The target is a bacterial toxin of the BrnT family, with this sequence: MGLEKAFQCEITISLGVKEKLLKKHNIEVWEIEEAIYDDPYAFSIAHRDCYFIYGKAFSGRYLLILVRVLSPEETSKLGFKPGTNVIKIITARDMNKKQRKIYNKRRGIN

The starting binder was an antibody Fv: VH: QITLKESGPTLVKPTQTLTLTCTVSGFSLTSARVHWIRQPPGKALEWLGVISQSSHARYNAAFMSRLTITKDNSKNQVVLTMNNMDPVDTATYYCARRVPAFKTPDYWGQGTLVTVSS VL: DIQMTQSPSSLSASVGDRVTITCKASQDINEFLAWYQQKPGKAPKLLIYDASTRFTGVPDRFSGSGYGTDFTFTISSLQPEDIATYFCQQYADYQLTFGQGTKLEIK

In silico complex, binder last:
Amino acid sequence: MGLEKAFQCEITISLGVKEKLLKKHNIEVWEIEEAIYDDPYAFSIAHRDCYFIYGKAFSGRYLLILVRVLSPEETSKLGFKPGTNVIKIITARDMNKKQRKIYNKRRGIN
Amino acid sequence: QITLKESGPTLVKPTQTLTLTCTVSGFSLTSARVHWIRQPPGKALEWLGVISQSSHARYNAAFMSRLTITKDNSKNQVVLTMNNMDPVDTATYYCARRVPAFKTPDYWGQGTLVTVSS
Amino acid sequence: DIQMTQSPSSLSASVGDRVTITCKASQDINEFLAWYQQKPGKAPKLLIYDASTRFTGVPDRFSGSGYGTDFTFTISSLQPEDIATYFCQQYADYQLTFGQGTKLEIK
Repeated sequence: MGLEKAFQCEITISLGVKEKLLKKHNIEVWEIEEAIYDDPYAFSIAHRDCYFIYGKAFSGRYLLILVRVLSPEETSKLGFKPGTNVIKIITARDMNKKQRKIYNKRRGIN
Repeated sequence: QITLKESGPTLVKPTQTLTLTCTVSGFSLTSARVHWIRQPPGKALEWLGVISQSSHARYNAAFMSRLTITKDNSKNQVVLTMNNMDPVDTATYYCARRVPAFKTPDYWGQGTLVTVSS
Repeated sequence: DIQMTQSPSSLSASVGDRVTITCKASQDINEFLAWYQQKPGKAPKLLIYDASTRFTGVPDRFSGSGYGTDFTFTISSLQPEDIATYFCQQYADYQLTFGQGTKLEIK
């Protein structure tokens, strides 16, 4: 999965991860949706077999989201139609200062 | 075949609540966003709000106090509720979908004209 | 929010003419601008997105350009079926905003 295609994927998130993100980081699923789908400036960086997605929620919150691209077998088990590209949300957190600088530089904010 | 269709009353009296239903076909509401947009006669389009794949709604600040957008994924329906209608709210109301593949709405309903008058 | 100023408000041209319409954004929206065609009594149809990319099935005569705040939509050779209102829309923010539209007529 290339950098340009992560935000064209369906997303999936387990109940356990959803609860963890809310309790530990105060991050809601809809904030992740906004950062991946609605931030036109969002981008991804490969990290081993995963990707980090840099994106902003509409509130202005800077999110770093770790995702993994699911195999065809995994997508089938979850009931997605054949050929659907699916990313699984592994974790998410607020960007630190260095990460926000990287995001802002790529967005072209001076 | 992707379709969206707006339905509801075409005439509403001032102060009444408008309820419009967008019925969709050819895609899942869990895989797309749905926007509500209106066009007053002879005027520019106005964005009203959006509901996300996870059923989280966002609204235009100018209408926020009067709007509610909800959906029922199993019925393929998105519902707009707008309180305290006024003659200036006379417009054609559209629903439009947006999928991740495109960052802007790609398919719109045909629209429904809602007239607000006594 | 992001204001879109479109010009001209109306335009009259002959079949075969090159037609140009502009939009200016109140702040930098990078390439996140779309152009729509709307015929009377019909839903808007998406023509161009990301400033310059034609949507599926849109004829080559329709094109767009621009980046940042200044955007241009062009019909290279006007056809009779192109009579419509054309408008721009930004999506750099979740609050979509629209240009006022340009009514295109054949003289």

Residues are numbered sequentially along each chain rather than by an antibody scheme. All structures and binding effects described here were computed, and none was measured.

The site centered on a target helix that displays acidic E33, E34 and D38 among V29, W30 and Y37. In the starting model, VH S52 and S54 hydrogen-bonded to target E33, VH R58 formed a salt bridge with target E34, and VH R33 and R98 paired with target D38. VH H56 rested against target W30, while VH Q53 and P100 met target Y37.

Beyond the helix, VH S31 hydrogen-bonded to target E10 on a strand, and VH K103 lay against target F7. VL N30, F32 and Y94 contacted the target loop residues Y41, P40 and F58, respectively. Each step below was compared with the baseline, meaning the best design up to that point.

Step 1, VL Y94H in CDR-L3, was predicted to be neutral. Histidine lay against target F58 as tyrosine had, which suggests that a smaller ring can serve this contact. The starting design remained the baseline.

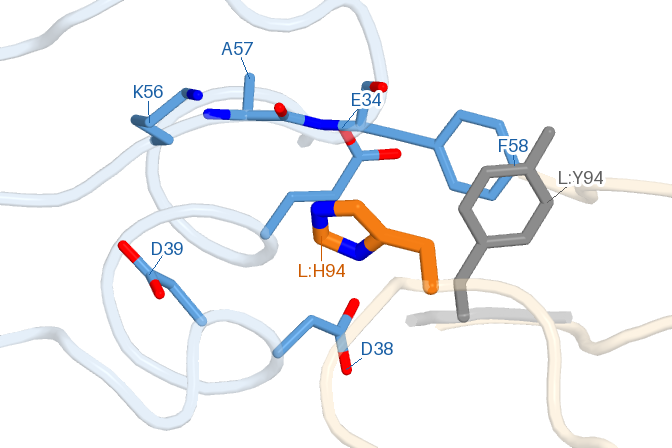
VL Y94H near target E34, D38 and F58, with the old side chain in gray, the new one in orange and target residues in blue. Each close-up shows one of several predicted models, with close polar atoms joined by dashes; some don't hold up in repeat predictions, and the text doesn't count them.

In step 2, VH K103R in CDR-H3 was predicted to strengthen binding. Arginine kept the contact with target F7 and added a hydrogen bond to the backbone of target Y37, although VL N30 lost its hydrogen bond to target Y41. The guanidinium group retains lysine's charge while spreading its donors more widely, which may have brought the backbone within reach. This change was carried forward.

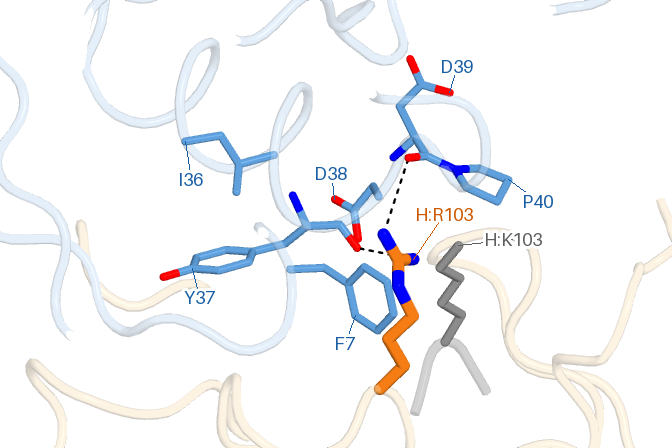
VH K103R with target F7, Y37, D38 and P40.

Step 3 made VH S54F in CDR-H2 and was computed to be strongly unfavorable. Serine had touched target V29 and hydrogen-bonded to target E33 through its backbone and hydroxyl. Phenylalanine packed against target I11, V29 and E33 but gave up those bonds, and VH S31 lost its bond to target E10. A new salt bridge from VH R33 to target E33 and a restored bond from VL N30 to target Y41 apparently could not compensate. Serine stayed.

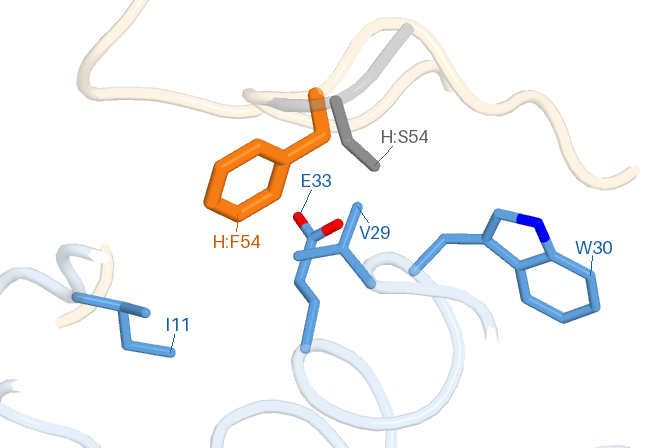
VH S54F beside target I11, V29, W30 and E33.

VH A101V in CDR-H3, step 4, was expected to leave affinity about the same. Alanine had only grazed target Q8, whereas valine formed a backbone hydrogen bond to it. Meanwhile VH R98 lost its bond to the backbone of target Y37, so gain and loss may have canceled. The change was not kept.

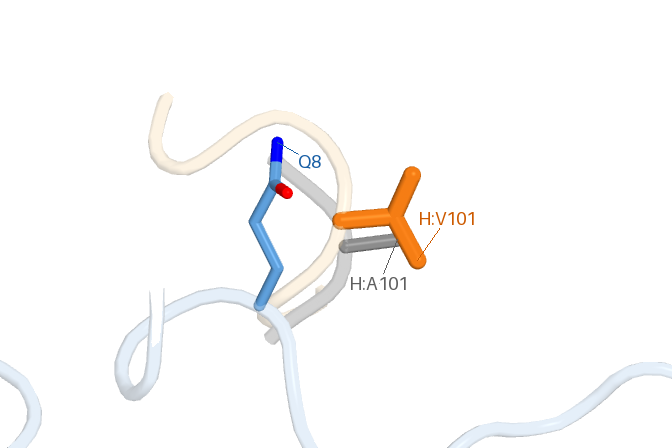
VH A101V next to target Q8.

Step 5, VH Q53N in CDR-H2, was predicted to destabilize the complex greatly. Both amides made only slight contact with target E33 and Y37, and the differences appeared nearby. VH R33 gained packing against target D38, but the bond from VH S31 to target E10 disappeared, as did the backbone bond from VH S54 to target E33. Shortening the side chain may have disturbed its neighbors, and glutamine was retained.

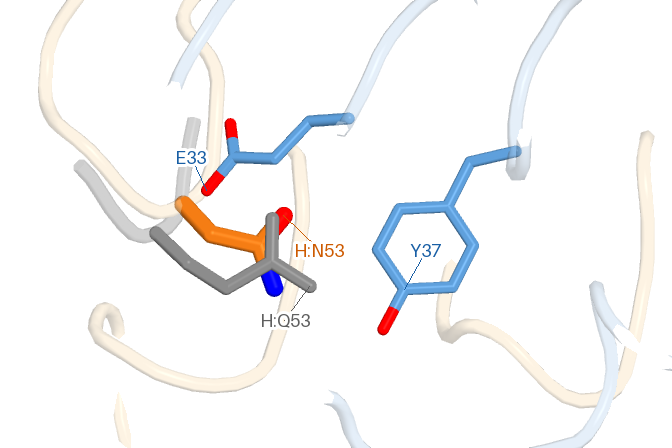
VH Q53N with target E33 and Y37.

At step 6, VH R58H in CDR-H2 was expected to reduce affinity. Histidine preserved the packing against target F58, but the salt bridge to target E34 became a hydrogen bond. A shorter, mostly uncharged side chain is probably a poorer partner for that carboxylate. The baseline kept arginine.

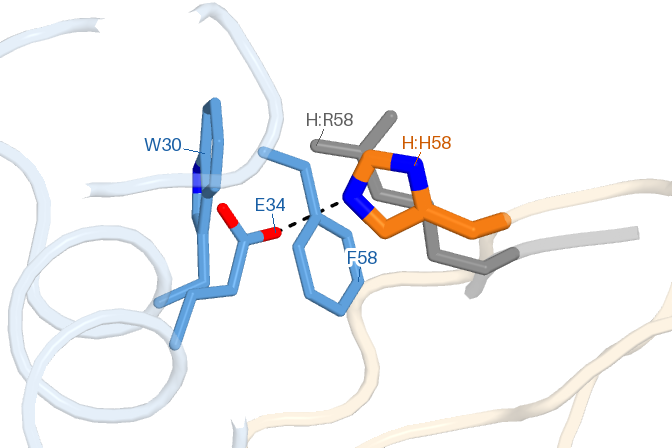
VH R58H among target W30, E34 and F58.

Step 7 introduced VH H56L in CDR-H2, which was predicted to be highly deleterious and was discarded. Histidine had rested against target W30. The leucine variant could not be placed reliably on the target, so there were no new contacts to interpret.

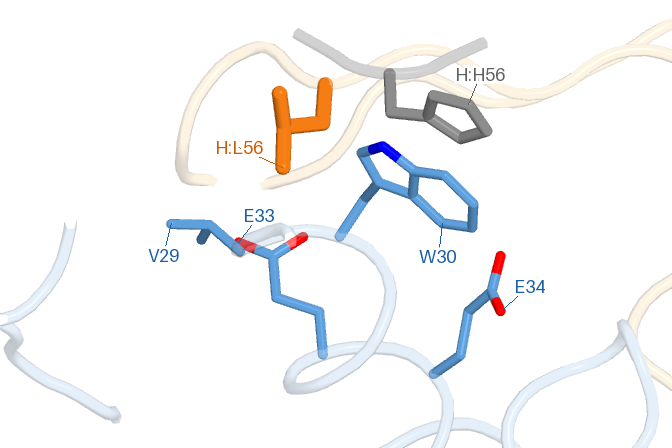
VH H56L near target V29, W30, E33 and E34.

In step 8, VL A92F in CDR-L3 was computed to be favorable. Alanine had scarcely reached target D38 and P40, whereas phenylalanine packed against target P40 and Y41. Proline and tyrosine rings offer good surfaces for a nonpolar side chain, and covering them plausibly supplied the gain. The baseline now carried VH K103R + VL A92F.

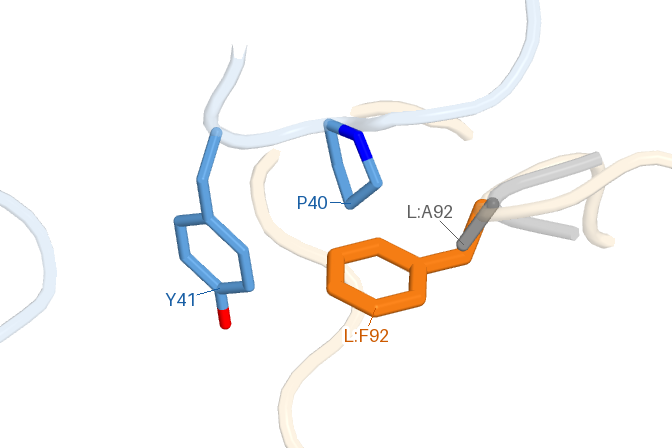
VL A92F beside target P40 and Y41.

Step 9, VH R58E, was predicted to weaken binding. The salt bridge to target E34 and the packing against target F58 gave way to a negative charge close to that same target glutamate. Together with the histidine result, this suggests that the position benefits from a positive charge. Arginine remained.

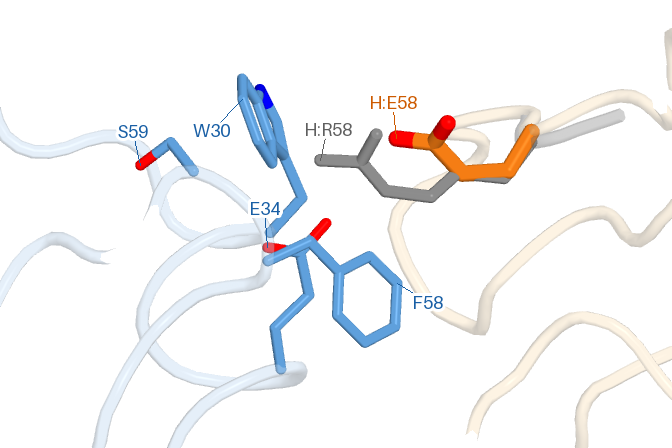
VH R58E with target W30, E34, F58 and S59.

VH S54Y, step 10, was expected to reduce affinity sharply. Tyrosine lay against target I11, V29 and E33 and hydrogen-bonded to the backbone of target I11. As with phenylalanine, serine's bonds to target E33 were lost, along with the bond from VH S31 to target E10. Added aromatic packing seems a poor exchange for this polar network, and the change was dropped.

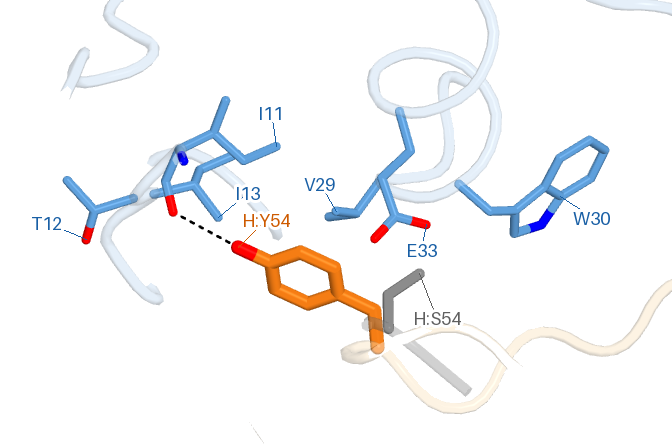
VH S54Y near target I11, V29, W30 and E33.

In step 11, VH H56W was computed to be very unfavorable. Tryptophan maintained the contact with target W30 and added a hydrogen bond to target E33, but VH R58 no longer packed against target F58. The larger ring may have crowded this part of the interface. Histidine was kept.

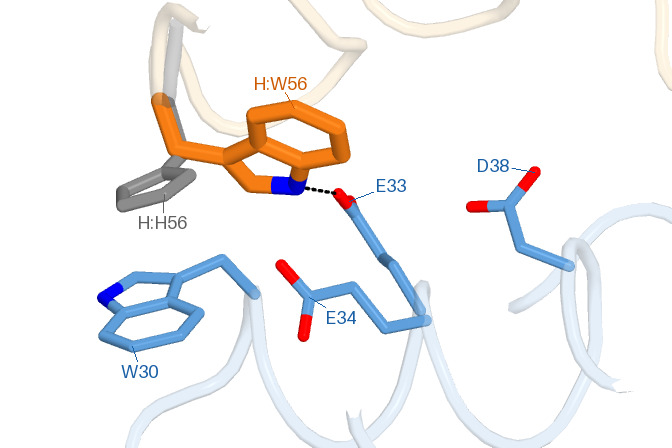
VH H56W alongside target W30, E33, E34 and D38.

Step 12 repeated VH Q53N on the newer baseline, and it was again predicted to weaken binding greatly. Asparagine brushed target E33 and lost glutamine's faint contact with target Y37. The neighboring hydrogen bonds lost in step 5 were not lost this time, so they cannot be the whole explanation. The baseline was unchanged.

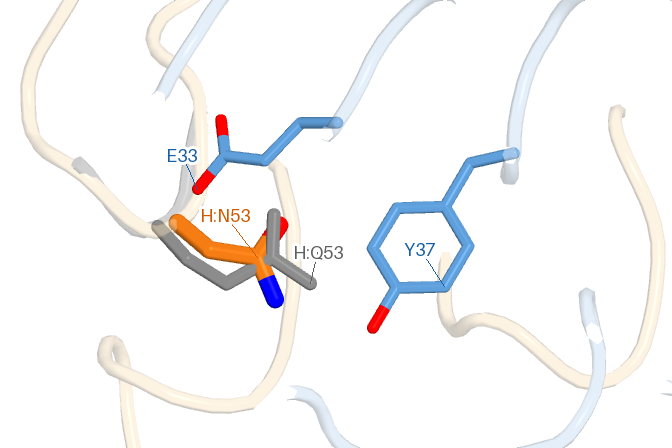
VH Q53N beside target E33 and Y37.

At step 13, VH Q53Y was predicted to be strongly deleterious. Where glutamine had made only glancing contact, tyrosine packed against target E33 and Y37 and hydrogen-bonded to the latter. These contacts do not explain the result, and they show that a richer contact pattern need not mean a better prediction. Tyrosine was not adopted.

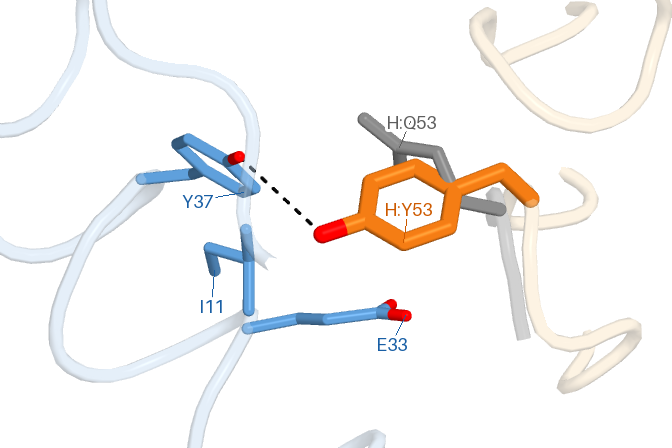
VH Q53Y with target I11, E33 and Y37.

Step 14, VH H56Y, was predicted to destabilize the complex severely. Tyrosine still lay against target W30. Elsewhere, VH R103 gained contact with target P40 while VH P100 lost contact with target C9, an exchange that hardly accounts for so large an effect. Since leucine and tryptophan also fared badly, histidine's compact, polar ring may fit in a way the others cannot, and it stayed.

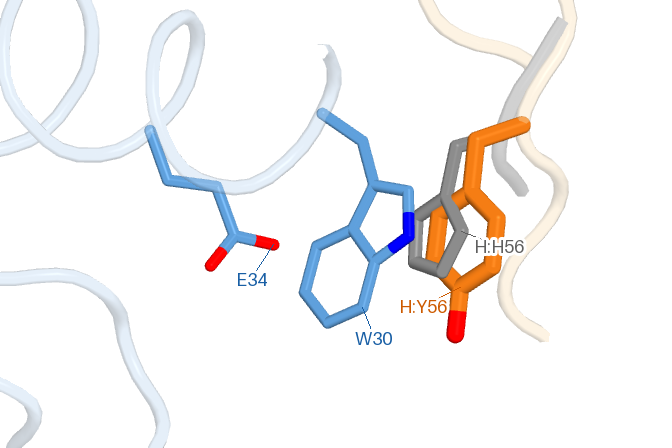
VH H56Y next to target W30 and E34.

In step 15, VL Q95F in CDR-L3 was computed to make little difference. Glutamine had only skimmed target F58, and phenylalanine found no consistent partner on the target. A hydrophobic group presumably adds little without a surface to cover. The change was set aside.

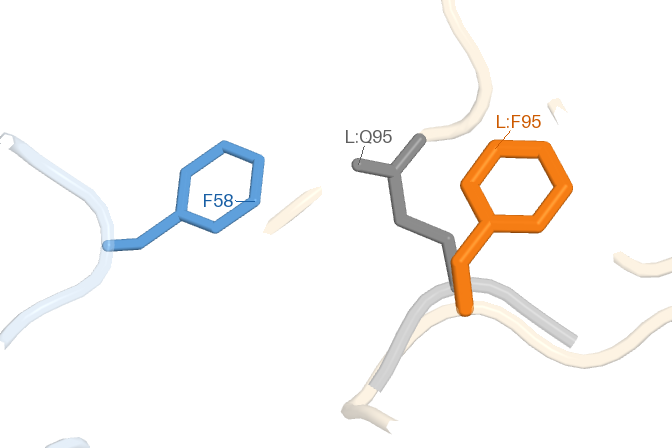
VL Q95F and target F58.

Step 16 made VH R103S and was expected to reduce affinity. In the current baseline model, arginine no longer held a steady target contact, and serine only grazed target F7 and Q8. VL F32 gained packing against target F7, but VH R98 lost its salt bridge to target D38. VH R103, which was retained, may therefore act indirectly, by supporting the loop or supplying positive charge near an acidic surface.

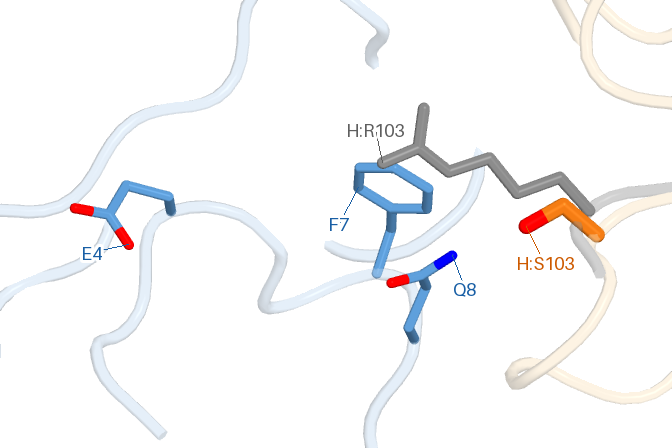
VH R103S near target E4, F7 and Q8.

VL F92M, step 17, was predicted to be neutral. Methionine covered target P40 and Y41 as phenylalanine had, suggesting that this patch rewards nonpolar bulk without requiring an aromatic ring. Phenylalanine remained in the baseline.

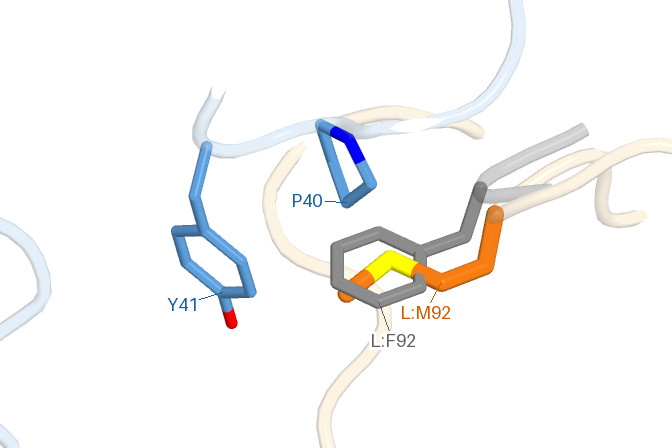
VL F92M with target P40 and Y41.

In step 18, VH Q53V was computed to be highly unfavorable and was not kept. Valine retained a slight contact with target E33 and lost the one with target Y37, too little to explain the outcome. With shorter, aromatic and branched replacements all faring poorly, glutamine may help to shape CDR-H2.

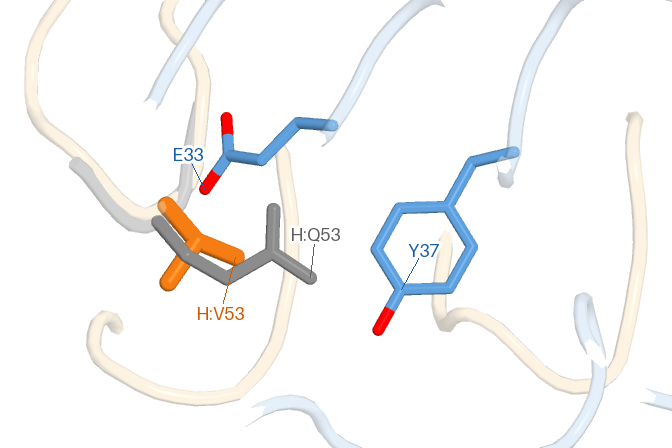
VH Q53V alongside target E33 and Y37.

The best design overall combined VH K103R + VL A92F and was predicted to bind far better than the starting Fv. Its sequence was: VH: QITLKESGPTLVKPTQTLTLTCTVSGFSLTSARVHWIRQPPGKALEWLGVISQSSHARYNAAFMSRLTITKDNSKNQVVLTMNNMDPVDTATYYCARRVPAFRTPDYWGQGTLVTVSS VL: DIQMTQSPSSLSASVGDRVTITCKASQDINEFLAWYQQKPGKAPKLLIYDASTRFTGVPDRFSGSGYGTDFTFTISSLQPEDIATYFCQQYFDYQLTFGQGTKLEIK

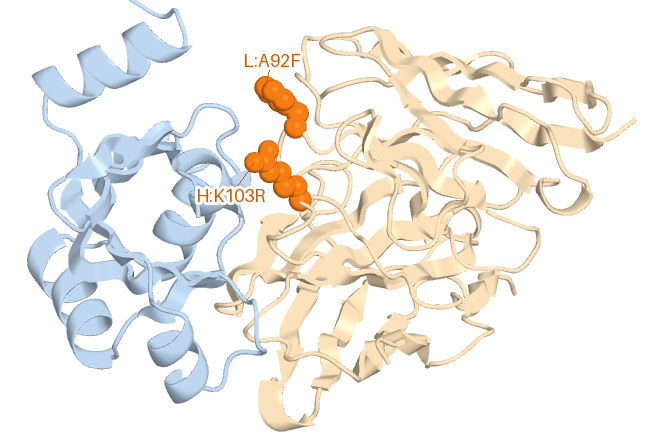
The whole final complex, with the target in pale blue, the binder in pale orange and the side chains of VH K103R + VL A92F as orange spheres.

The final interface was modeled with moderate confidence, so its lessons are provisional. The predictions favor a binder that meets the acidic target helix with positive charges and small hydrogen-bond donors. That means arginines at VH 33 and 98 for target D38, arginine at VH 58 for target E34, and serines at VH 52 and 54 for target E33. Nearby, VH S31 bonded to target E10, the VH G26 backbone bonded to target K81, and VH P100 lay against target Q8, C9 and Y37. Of these binder positions, only VH 54 and 58 were varied, so the case for the others rests on modeled contacts.

Around that polar center, the predictions favor histidine at VH 56 against target W30, glutamine at VH 53, and arginine over lysine or serine at VH 103. On the target loops they favor a sizable nonpolar residue at VL 92, either phenylalanine or methionine, covering target P40 and Y41 alongside VL F32. Either tyrosine or histidine at VL 94 suits target F58. They disfavor bulky aromatics at VH 54, leucine or larger rings at VH 56, loss or reversal of the charge at VH 58, and treating VH Q53 as expendable because it makes so little contact.